The target is a bacterial YlxR family protein.

Target sequence: MLENYKKIERLCIVCRKKKSKGDLIRITRTPDGLVKIDLFKKLPGRGAYICSTIDCISKLKREDSLAYALKTKINREQFAEIKRELESLLERGDVKGESL

Starting antibody Fv, with heavy (H:) and light (L:) chains each numbered sequentially: VH: QVQLVESGAEVKKPGSSVKVSCKASGGSLNYYFISWVRQAPGRGLEWMGRFFPIYGMANYAQNFPGRVTITADKSTSTVYMELRSLTSDDTAVYYCARDDYVRGLDVWGQGTMVTVSS VL: AIRMTQSPSTLSASVGDRVTITCRASQTIKRLLAWYQQKPGKAPKLLIYDASRLQSGVPSRFSGSGSGTEFTLTISSLQPDDFATYYCQQYRFPPPYTFGQGTRLEIK

Here is the predicted structure of the unmutated complex.
Amino acid sequence: MLENYKKIERLCIVCRKKKSKGDLIRITRTPDGLVKIDLFKKLPGRGAYICSTIDCISKLKREDSLAYALKTKINREQFAEIKRELESLLERGDVKGESL
Amino acid sequence: QVQLVESGAEVKKPGSSVKVSCKASGGSLNYYFISWVRQAPGRGLEWMGRFFPIYGMANYAQNFPGRVTITADKSTSTVYMELRSLTSDDTAVYYCARDDYVRGLDVWGQGTMVTVSS
Amino acid sequence: AIRMTQSPSTLSASVGDRVTITCRASQTIKRLLAWYQQKPGKAPKLLIYDASRLQSGVPSRFSGSGSGTEFTLTISSLQPDDFATYYCQQYRFPPPYTFGQGTRLEIK
Repeated sequence: MLENYKKIERLCIVCRKKKSKGDLIRITRTPDGLVKIDLFKKLPGRGAYICSTIDCISKLKREDSLAYALKTKINREQFAEIKRELESLLERGDVKGESL
Repeated sequence: QVQLVESGAEVKKPGSSVKVSCKASGGSLNYYFISWVRQAPGRGLEWMGRFFPIYGMANYAQNFPGRVTITADKSTSTVYMELRSLTSDDTAVYYCARDDYVRGLDVWGQGTMVTVSS
Repeated sequence: AIRMTQSPSTLSASVGDRVTITCRASQTIKRLLAWYQQKPGKAPKLLIYDASRLQSGVPSRFSGSGSGTEFTLTISSLQPDDFATYYCQQYRFPPPYTFGQGTRLEIK
């Protein structure tokens, strides 16, 4: 399963370029309406993908990027938390999830 | 926000089993790993295992071979840890914790005291 | 399993002091290290994740650093509320995710 992520491409919601799914961070809206980072790319629901780069993460917008892509409202506190988590993953340098 | 509430204290005899529950309020556990950590009186923290409710996936520490089972009821957002073949060495407080892979164990239950005595 | 060793086991300090607690891993854990604070009779509380990221609501006098095998938790100016036991934990896949043995921070 995880090796197939490198063959599959998705559009980054910020820079709008196609990248290998394995090089992108997935943010999901679960069926229950939870918006969270899906590091392992295993969670159900609508997905949005972003490059693990300073350029894309710094330019991520709450409404025009993330809420639009997930087709749901995202309040400022939720967005700030997600952005902080993305910054942590960038510093860590590992966008691939561990094997489940 | 999210709070984890564990079941009440238990007193058990050697050779029996205990099953501790962990229920979320203010959110759901279904989309997170849930870890169980125990602490014997006066001792440090010991990771026991984790469970991912949405897919039923588990990982267990090697020092509990075949004795620990972690399960969940997704409809009630409740996770259970069962420890079998109890000895007095299993006397400890048992914590559940939400395992946010990015942040480690970011939300903890209040702990469940399990006392094993004859 | 990755062994985590904390030092010191006990640390005595006064309010206002700068204190440093170290944590050493038996093999590299990159930056996958968390610090927890625990007070008697209470559950642990997450302070630091990813070696250096401060958890929401944690005072800025707490900081973490390190990568690979050597990590530190620093309290820049000790407050009365900071007297507690501190644990590091590695969470690098694959599990188990092991804890250090703890450091008890005492007043004076």

None of these binders has been made or tested; all structures and binding effects are predictions.

## Mutant 1: Two arginines

How does H:F33R/L:Y97R compare in affinity with the template, our best design so far?

Prediction: It falls short, so the starting design remains the template. H:F33 in CDR-H1 rests against target F40 (target residues carry no prefix), while L:Y97 in CDR-L3 has no stable contact. The mutant cannot be placed reliably on the target. Putting a charge beside the hydrophobic F40 is one plausible cost.

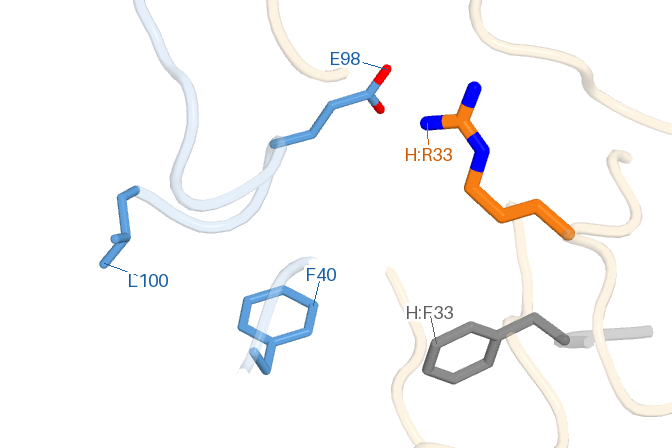
H:F33R near target F40, E98 and L100, with the old side chain gray, the new one orange and target residues blue. Here and below, any dashes link polar atoms that lie close in one sampled model; the text counts only contacts that most of the models share.

## Mutant 2: The CDR-H1 tyrosines

Should we keep H:Y31F/H:Y32S or drop it?

Prediction: Drop it; binding suffers badly. H:Y31 nestles among T30, D32, L34, L43 and P44 and hydrogen-bonds to D32, while H:Y32 lies against L34 and K36. No convincing complex emerges for the mutant. Losing the first tyrosine's hydroxyl, the second's ring, or both could be responsible.

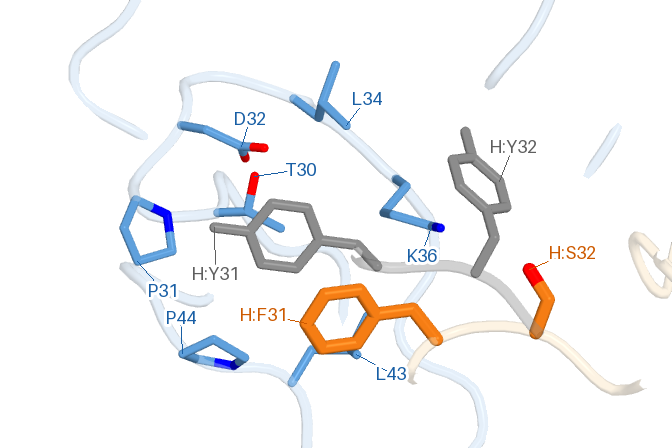
H:Y31F/H:Y32S amid target residues including D32, L34, K36 and L43.

## Mutant 3: Glycine and lysine

Does H:V102G/L:R53K bind more strongly?

Prediction: No, it appears far weaker. H:V102 in CDR-H3 meets E85 and L89 on a target helix. L:R53 in CDR-L2 lies along E87 and S88 and forms a salt bridge with E91. The mutant's placement is uncertain, but glycine removes a hydrophobic side chain and may loosen the loop, while lysine keeps the charge with less reach.

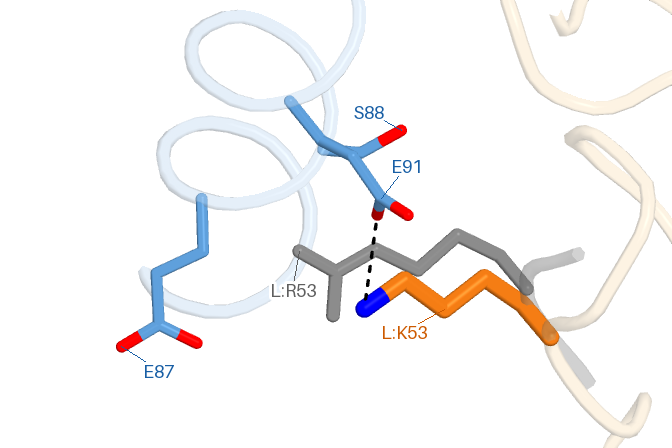
L:R53K beside target E87, S88 and E91.

## Mutant 4: Smaller polar side chains

Does H:Y32Q/L:R53S weaken or strengthen the binder's grip?

Prediction: It weakens it. Glutamine replaces the ring against L34 and K36, and serine replaces the long, charged side chain that reaches E91. Either could leave the target less well covered, though there is no dependable model of the new contacts.

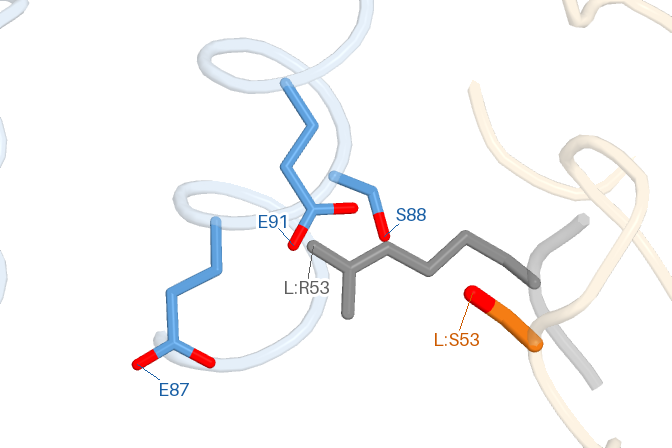
L:R53S with target E87, S88 and E91.

## Mutant 5: Leucine in CDR-H2

Will H:M57L let the binder engage the target more strongly?

Prediction: No, about as strongly, and the template stays. Leucine contacts target L100 just as methionine does, which suggests that either medium-sized hydrophobic side chain serves here.

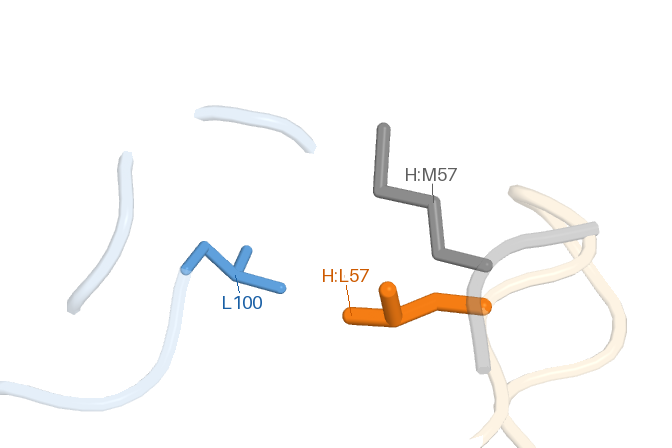
H:M57L next to target L100.

## Mutant 6: Lysine in CDR-L3

How does the affinity of L:R92K compare with the template's?

Prediction: It matches closely and is not adopted. L:R92 has no lasting target contact, and lysine only grazes E98. Elsewhere, the H:V102 backbone gains a hydrogen bond to target R92, without evident benefit.

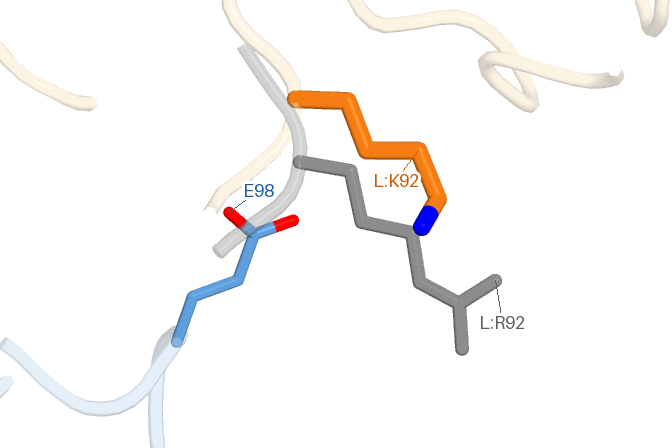
L:R92K near target E98.

## Mutant 7: Around target R92

Is L:L32Y/L:Y91K one to keep or drop?

Prediction: Binding doesn't shift, so the template stands. In CDR-L1, L:Y32 preserves leucine's contact with target R92 and adds a hydrogen bond to its backbone. In CDR-L3, L:K91 loses tyrosine's faint contact with the same residue. The effects may cancel, or both may be small.

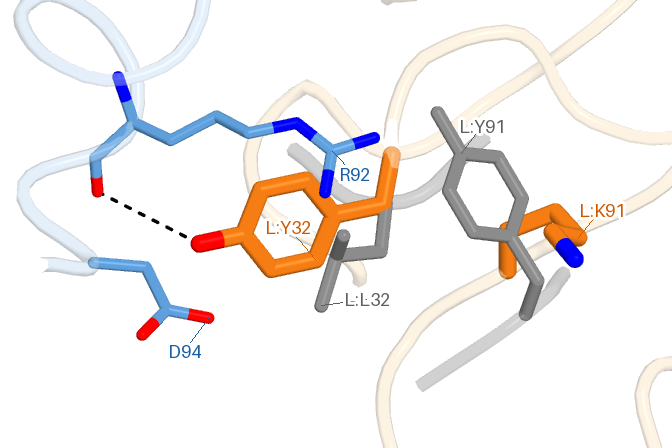
L:L32Y/L:Y91K around target R92 and D94.

## Mutant 8: Two aromatics in CDR-H2

Is H:R50Y/H:M57W a stronger binder?

Prediction: No, it appears comparable and is set aside. Neither arginine nor tyrosine at H:50 holds a contact with the target. At H:57, tryptophan leans on K42 where methionine meets L100, so the extra bulk seems merely to exchange partners.

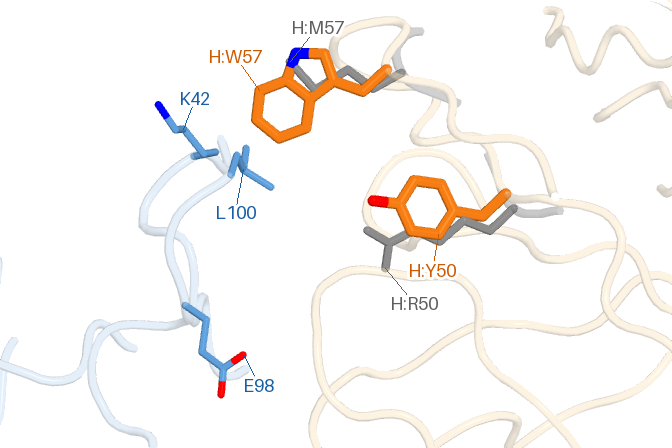
H:R50Y/H:M57W with target K42, E98 and L100.

## Mutant 9: More positive charge on the light chain

Does L:D50R/L:F93R tighten or loosen the grip?

Prediction: Neither; the grip is essentially unchanged, and we keep the template. L:D50 hydrogen-bonds to S88 and forms a salt bridge with target R92, whereas arginine pairs with E87 and E91. L:F93 lies against E98 and S99, but its replacement finds no regular partner.

The binder also shifts, gaining contacts from H:Y55 to D38 and H:Y101 to L89 while losing those from H:M57 to L100 and H:V102 to L89. The target helix offers both charges, which may explain why a charge reversal is tolerated.

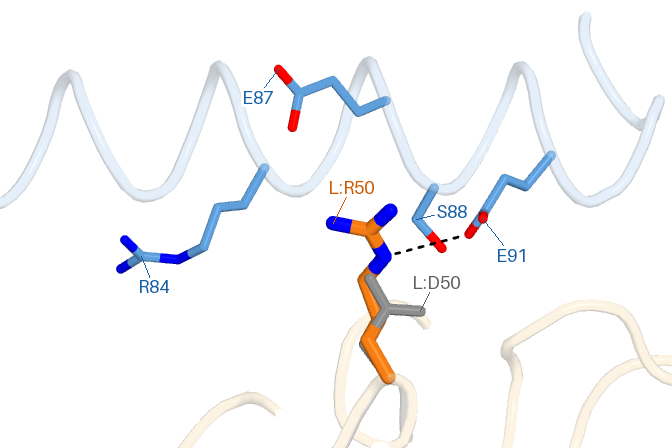
L:D50R near target R84, E87, S88 and E91, with the old binder overlaid on the new pose.

## Mutant 10: Methionine and tyrosine in CDR-H1

Will H:Y31M/H:F33Y engage the target more strongly?

Prediction: No, far less strongly. Methionine has neither the ring that H:Y31 sets among T30, L34, L43 and P44 nor its hydroxyl for D32. H:F33Y adds a polar group to the ring beside F40. The bound arrangement is unresolved, and either change could contribute.

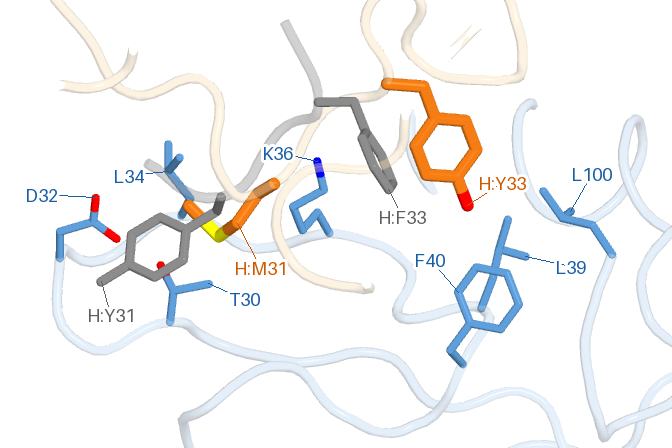
H:Y31M/H:F33Y among target residues including T30, D32, L34 and F40.

## Mutant 11: Isoleucine and tyrosine

How does H:M57I/L:R53Y measure up to the template in affinity?

Prediction: It outperforms it by a wide margin and becomes the new template. H:I57 keeps the contact with L100. L:Y53 still lies along E87 and S88, with a hydrogen bond to E91 replacing the salt bridge. The H:V102 backbone also gains a hydrogen bond to target R92.

A rigid ring with a polar tip may suit this helix better than flexible arginine, and offers a broad face that lysine and serine lack. The neutral outcomes with other H:57 residues hint that L:Y53 matters more, but neither substitution is tested alone.

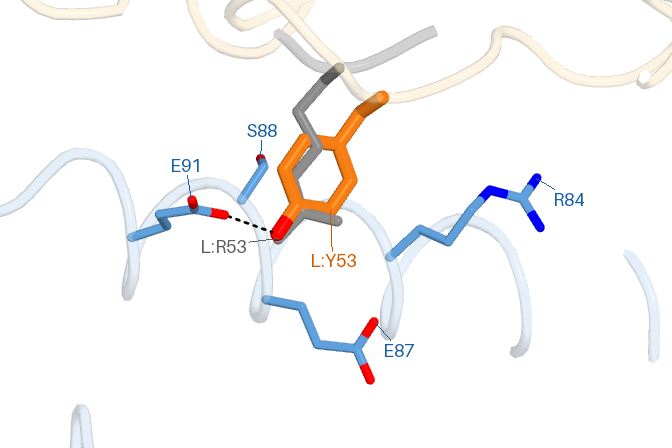
L:R53Y alongside target R84, E87, S88 and E91.

## Mutant 12: A hydroxyl in each CDR3

Do we keep H:V102S/L:F93Y or drop it?

Prediction: Drop it; binding suffers greatly. H:S102 still touches E85 but loses L89 and the backbone hydrogen bond to target R92. L:Y93 keeps E98 but loses S99. The binder moves, gaining backbone hydrogen bonds through H:Y31 and H:Y101, yet H:F33 and H:F52 leave L100, H:Y55 loses its bond to K42, and H:R103 approaches the like-charged R84.

Together with the glycine mutant, this suggests that L89 favors a hydrophobic partner at H:102, although both mutants carry a second substitution.

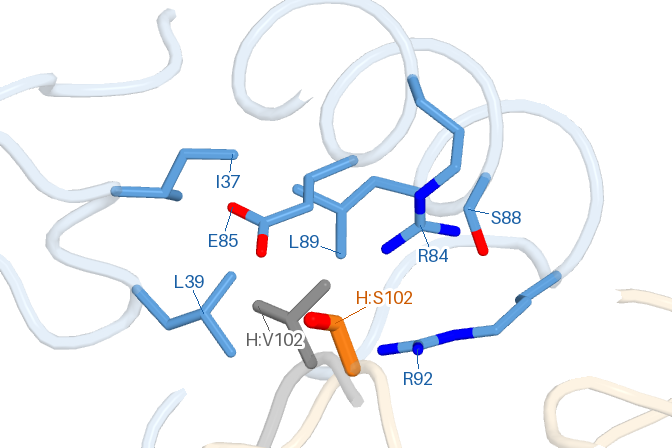
H:V102S amid target residues including E85, S88, L89 and R92.

## Mutant 13: Serine in CDR-H2

Does H:I54S bind more tightly?

Prediction: No, it appears to bind more weakly. Isoleucine only brushes L43, and serine makes no sustained contact. H:F52 also loses L100, while L:Y53 picks up R84. So light a direct contact hardly explains the loss; isoleucine may help position its neighbors in the loop.

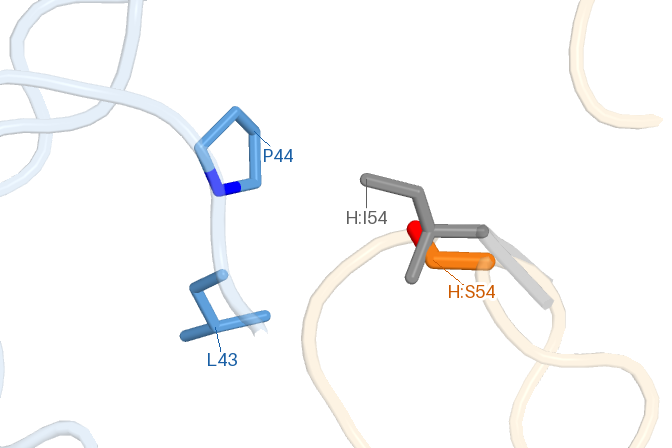
H:I54S near target L43 and P44.

## Mutant 14: Proline and phenylalanine

Does H:Y101P/L:R31F strengthen or weaken the hold on the target?

Prediction: It weakens it severely. H:Y101 in CDR-H3 sits against L39, F40 and E98 and hydrogen-bonds to E98, while L:R31 in CDR-L1 forms a salt bridge with E91. The mutant yields no trustworthy bound structure. Proline removes the aromatic ring and may distort the loop, and phenylalanine cannot replace the charge.

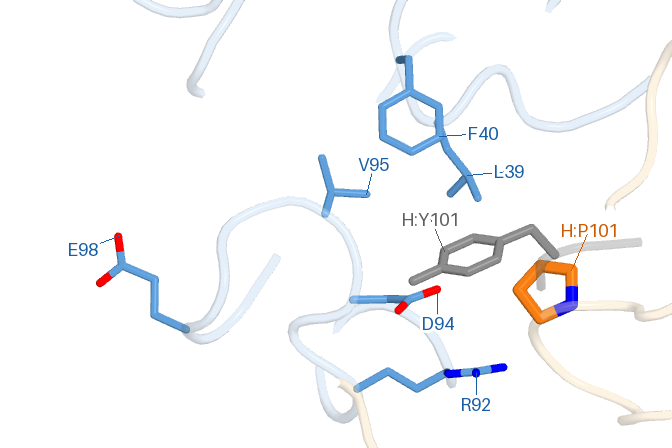
H:Y101P with target residues including L39, F40, R92 and E98.

## Mutant 15: One hydroxyl fewer

Will H:Y55F let the binder engage more strongly?

Prediction: Yes, more strongly, and it becomes the template. Tyrosine at this CDR-H2 position contacts K42 and L100 and hydrogen-bonds to the K42 backbone. Phenylalanine gives up that bond, keeps both neighbors and adds L43. Elsewhere, L:D50 loses some contact with S88.

A nonpolar ring probably suits these two leucines better. A hydroxyl must shed water to enter an interface, and its hydrogen bond does not always repay that cost.

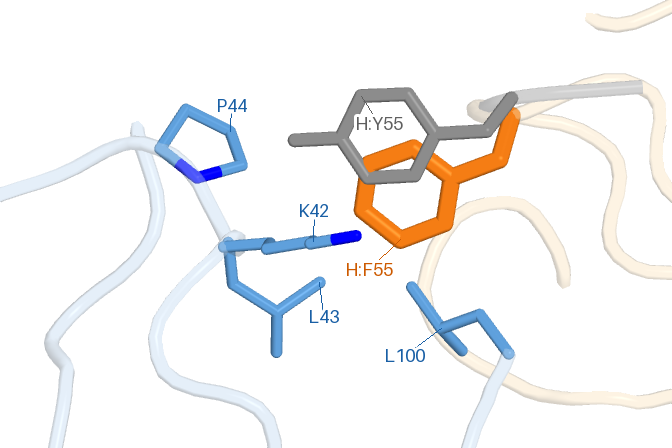
H:Y55F beside target K42, L43, P44 and L100.

## Mutant 16: Revisiting L:R92

How does L:R92K compare in affinity with the updated template?

Prediction: It is a close match and is again left out. Neither arginine nor lysine engages the target consistently, so a swap that preserves charge probably has little to disturb.

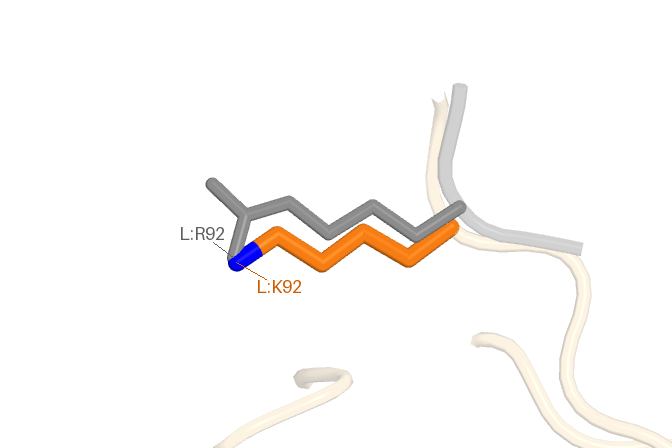
L:R92K, with no target residue close enough to draw.

## Mutant 17: Serine and alanine

Is H:I54S/L:L32A worth keeping?

Prediction: No, drop it; binding suffers heavily. H:I54 now rests on P44, a contact serine loses, and alanine at L:32 scarcely reaches leucine's partner, target R92. H:F55 also loses L100, and H:Y101 gains L89 but loses hydrogen bonds to K36 and the I37 backbone. H:I54S alone is unfavorable on the previous template, so it likely contributes here; the share due to L:L32A is unknown.

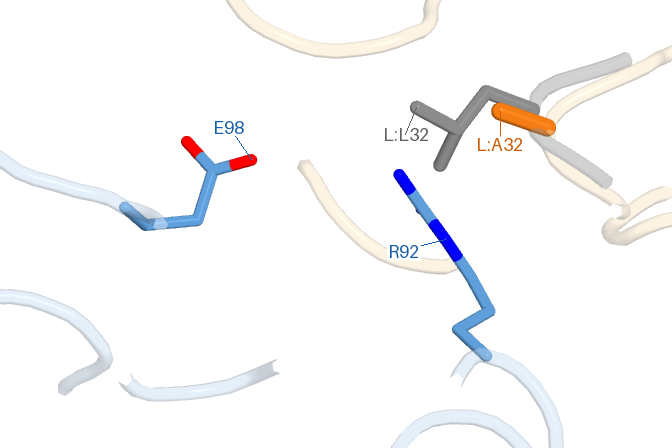
L:L32A near target R92 and E98.

## Mutant 18: Methionine in CDR-H3

Does H:R103M bind the target more strongly?

Prediction: No, it appears much weaker. Arginine forms a salt bridge with E85. Methionine touches both E81 and E85, and L:D50 regains some contact with S88, but the charge pairing is gone. This acidic patch seems to need a positive partner, perhaps especially because the binder's own H:D100 sits close to E85.

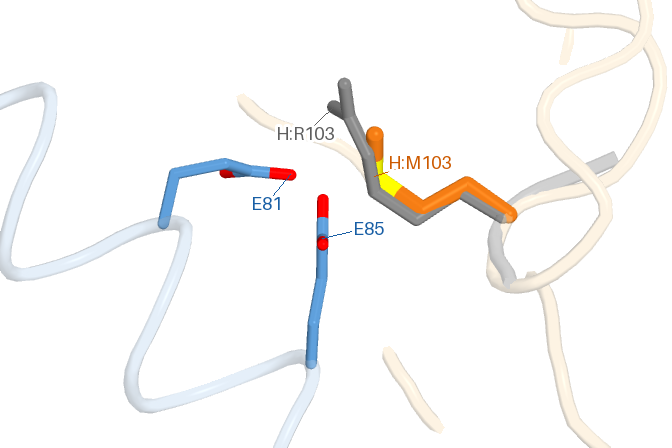
H:R103M facing target E81 and E85.

## What this target wants

The best design carries H:Y55F/H:M57I/L:R53Y, from mutants 11 and 15. It is predicted to bind far better than the starting antibody, with moderate confidence in the modelled interface.

Final sequence: VH: QVQLVESGAEVKKPGSSVKVSCKASGGSLNYYFISWVRQAPGRGLEWMGRFFPIFGIANYAQNFPGRVTITADKSTSTVYMELRSLTSDDTAVYYCARDDYVRGLDVWGQGTMVTVSS VL: AIRMTQSPSTLSASVGDRVTITCRASQTIKRLLAWYQQKPGKAPKLLIYDASYLQSGVPSRFSGSGSGTEFTLTISSLQPDDFATYYCQQYRFPPPYTFGQGTRLEIK

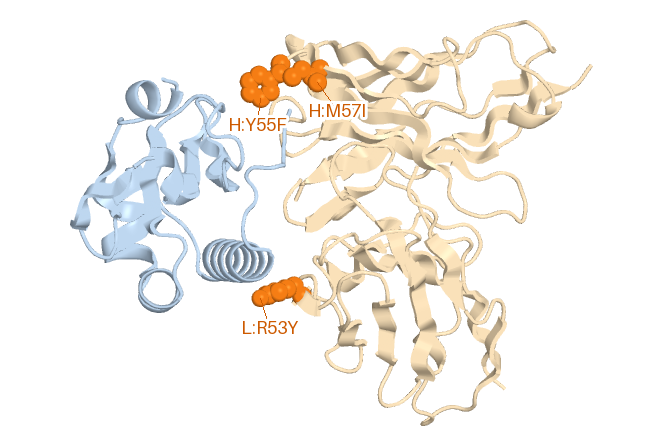
The whole final complex, with the target pale blue, the binder pale orange and the side chains that differ from the start as orange spheres.

The predictions favor aromatic and hydrophobic side chains against the target's strands and loops. Tyrosines at H:31 and H:101 combine ring contacts with hydrogen bonds, and H:Y32 covers L34 and K36. H:F33, H:F52, H:I54, H:F55 and H:I57 form a nonpolar surface for K42, L43, P44 and L100. Single substitutions support isoleucine over serine at H:54 and phenylalanine over tyrosine at H:55.

Along the helix, the predictions favor a positive charge at H:103 for E85. Evidence from paired substitutions, which is less direct, supports a small hydrophobic residue at H:102 for L89, arginine at L:31 and tyrosine at L:53 for E91, and a sizeable side chain at L:32 for target R92.

H:57 and L:92 appear to leave room for variation. The changes to avoid, on these predictions, are neutralizing H:R103, shrinking the hydrophobic contact residues, and replacing the contacting aromatics of CDR-H1 and CDR-H3.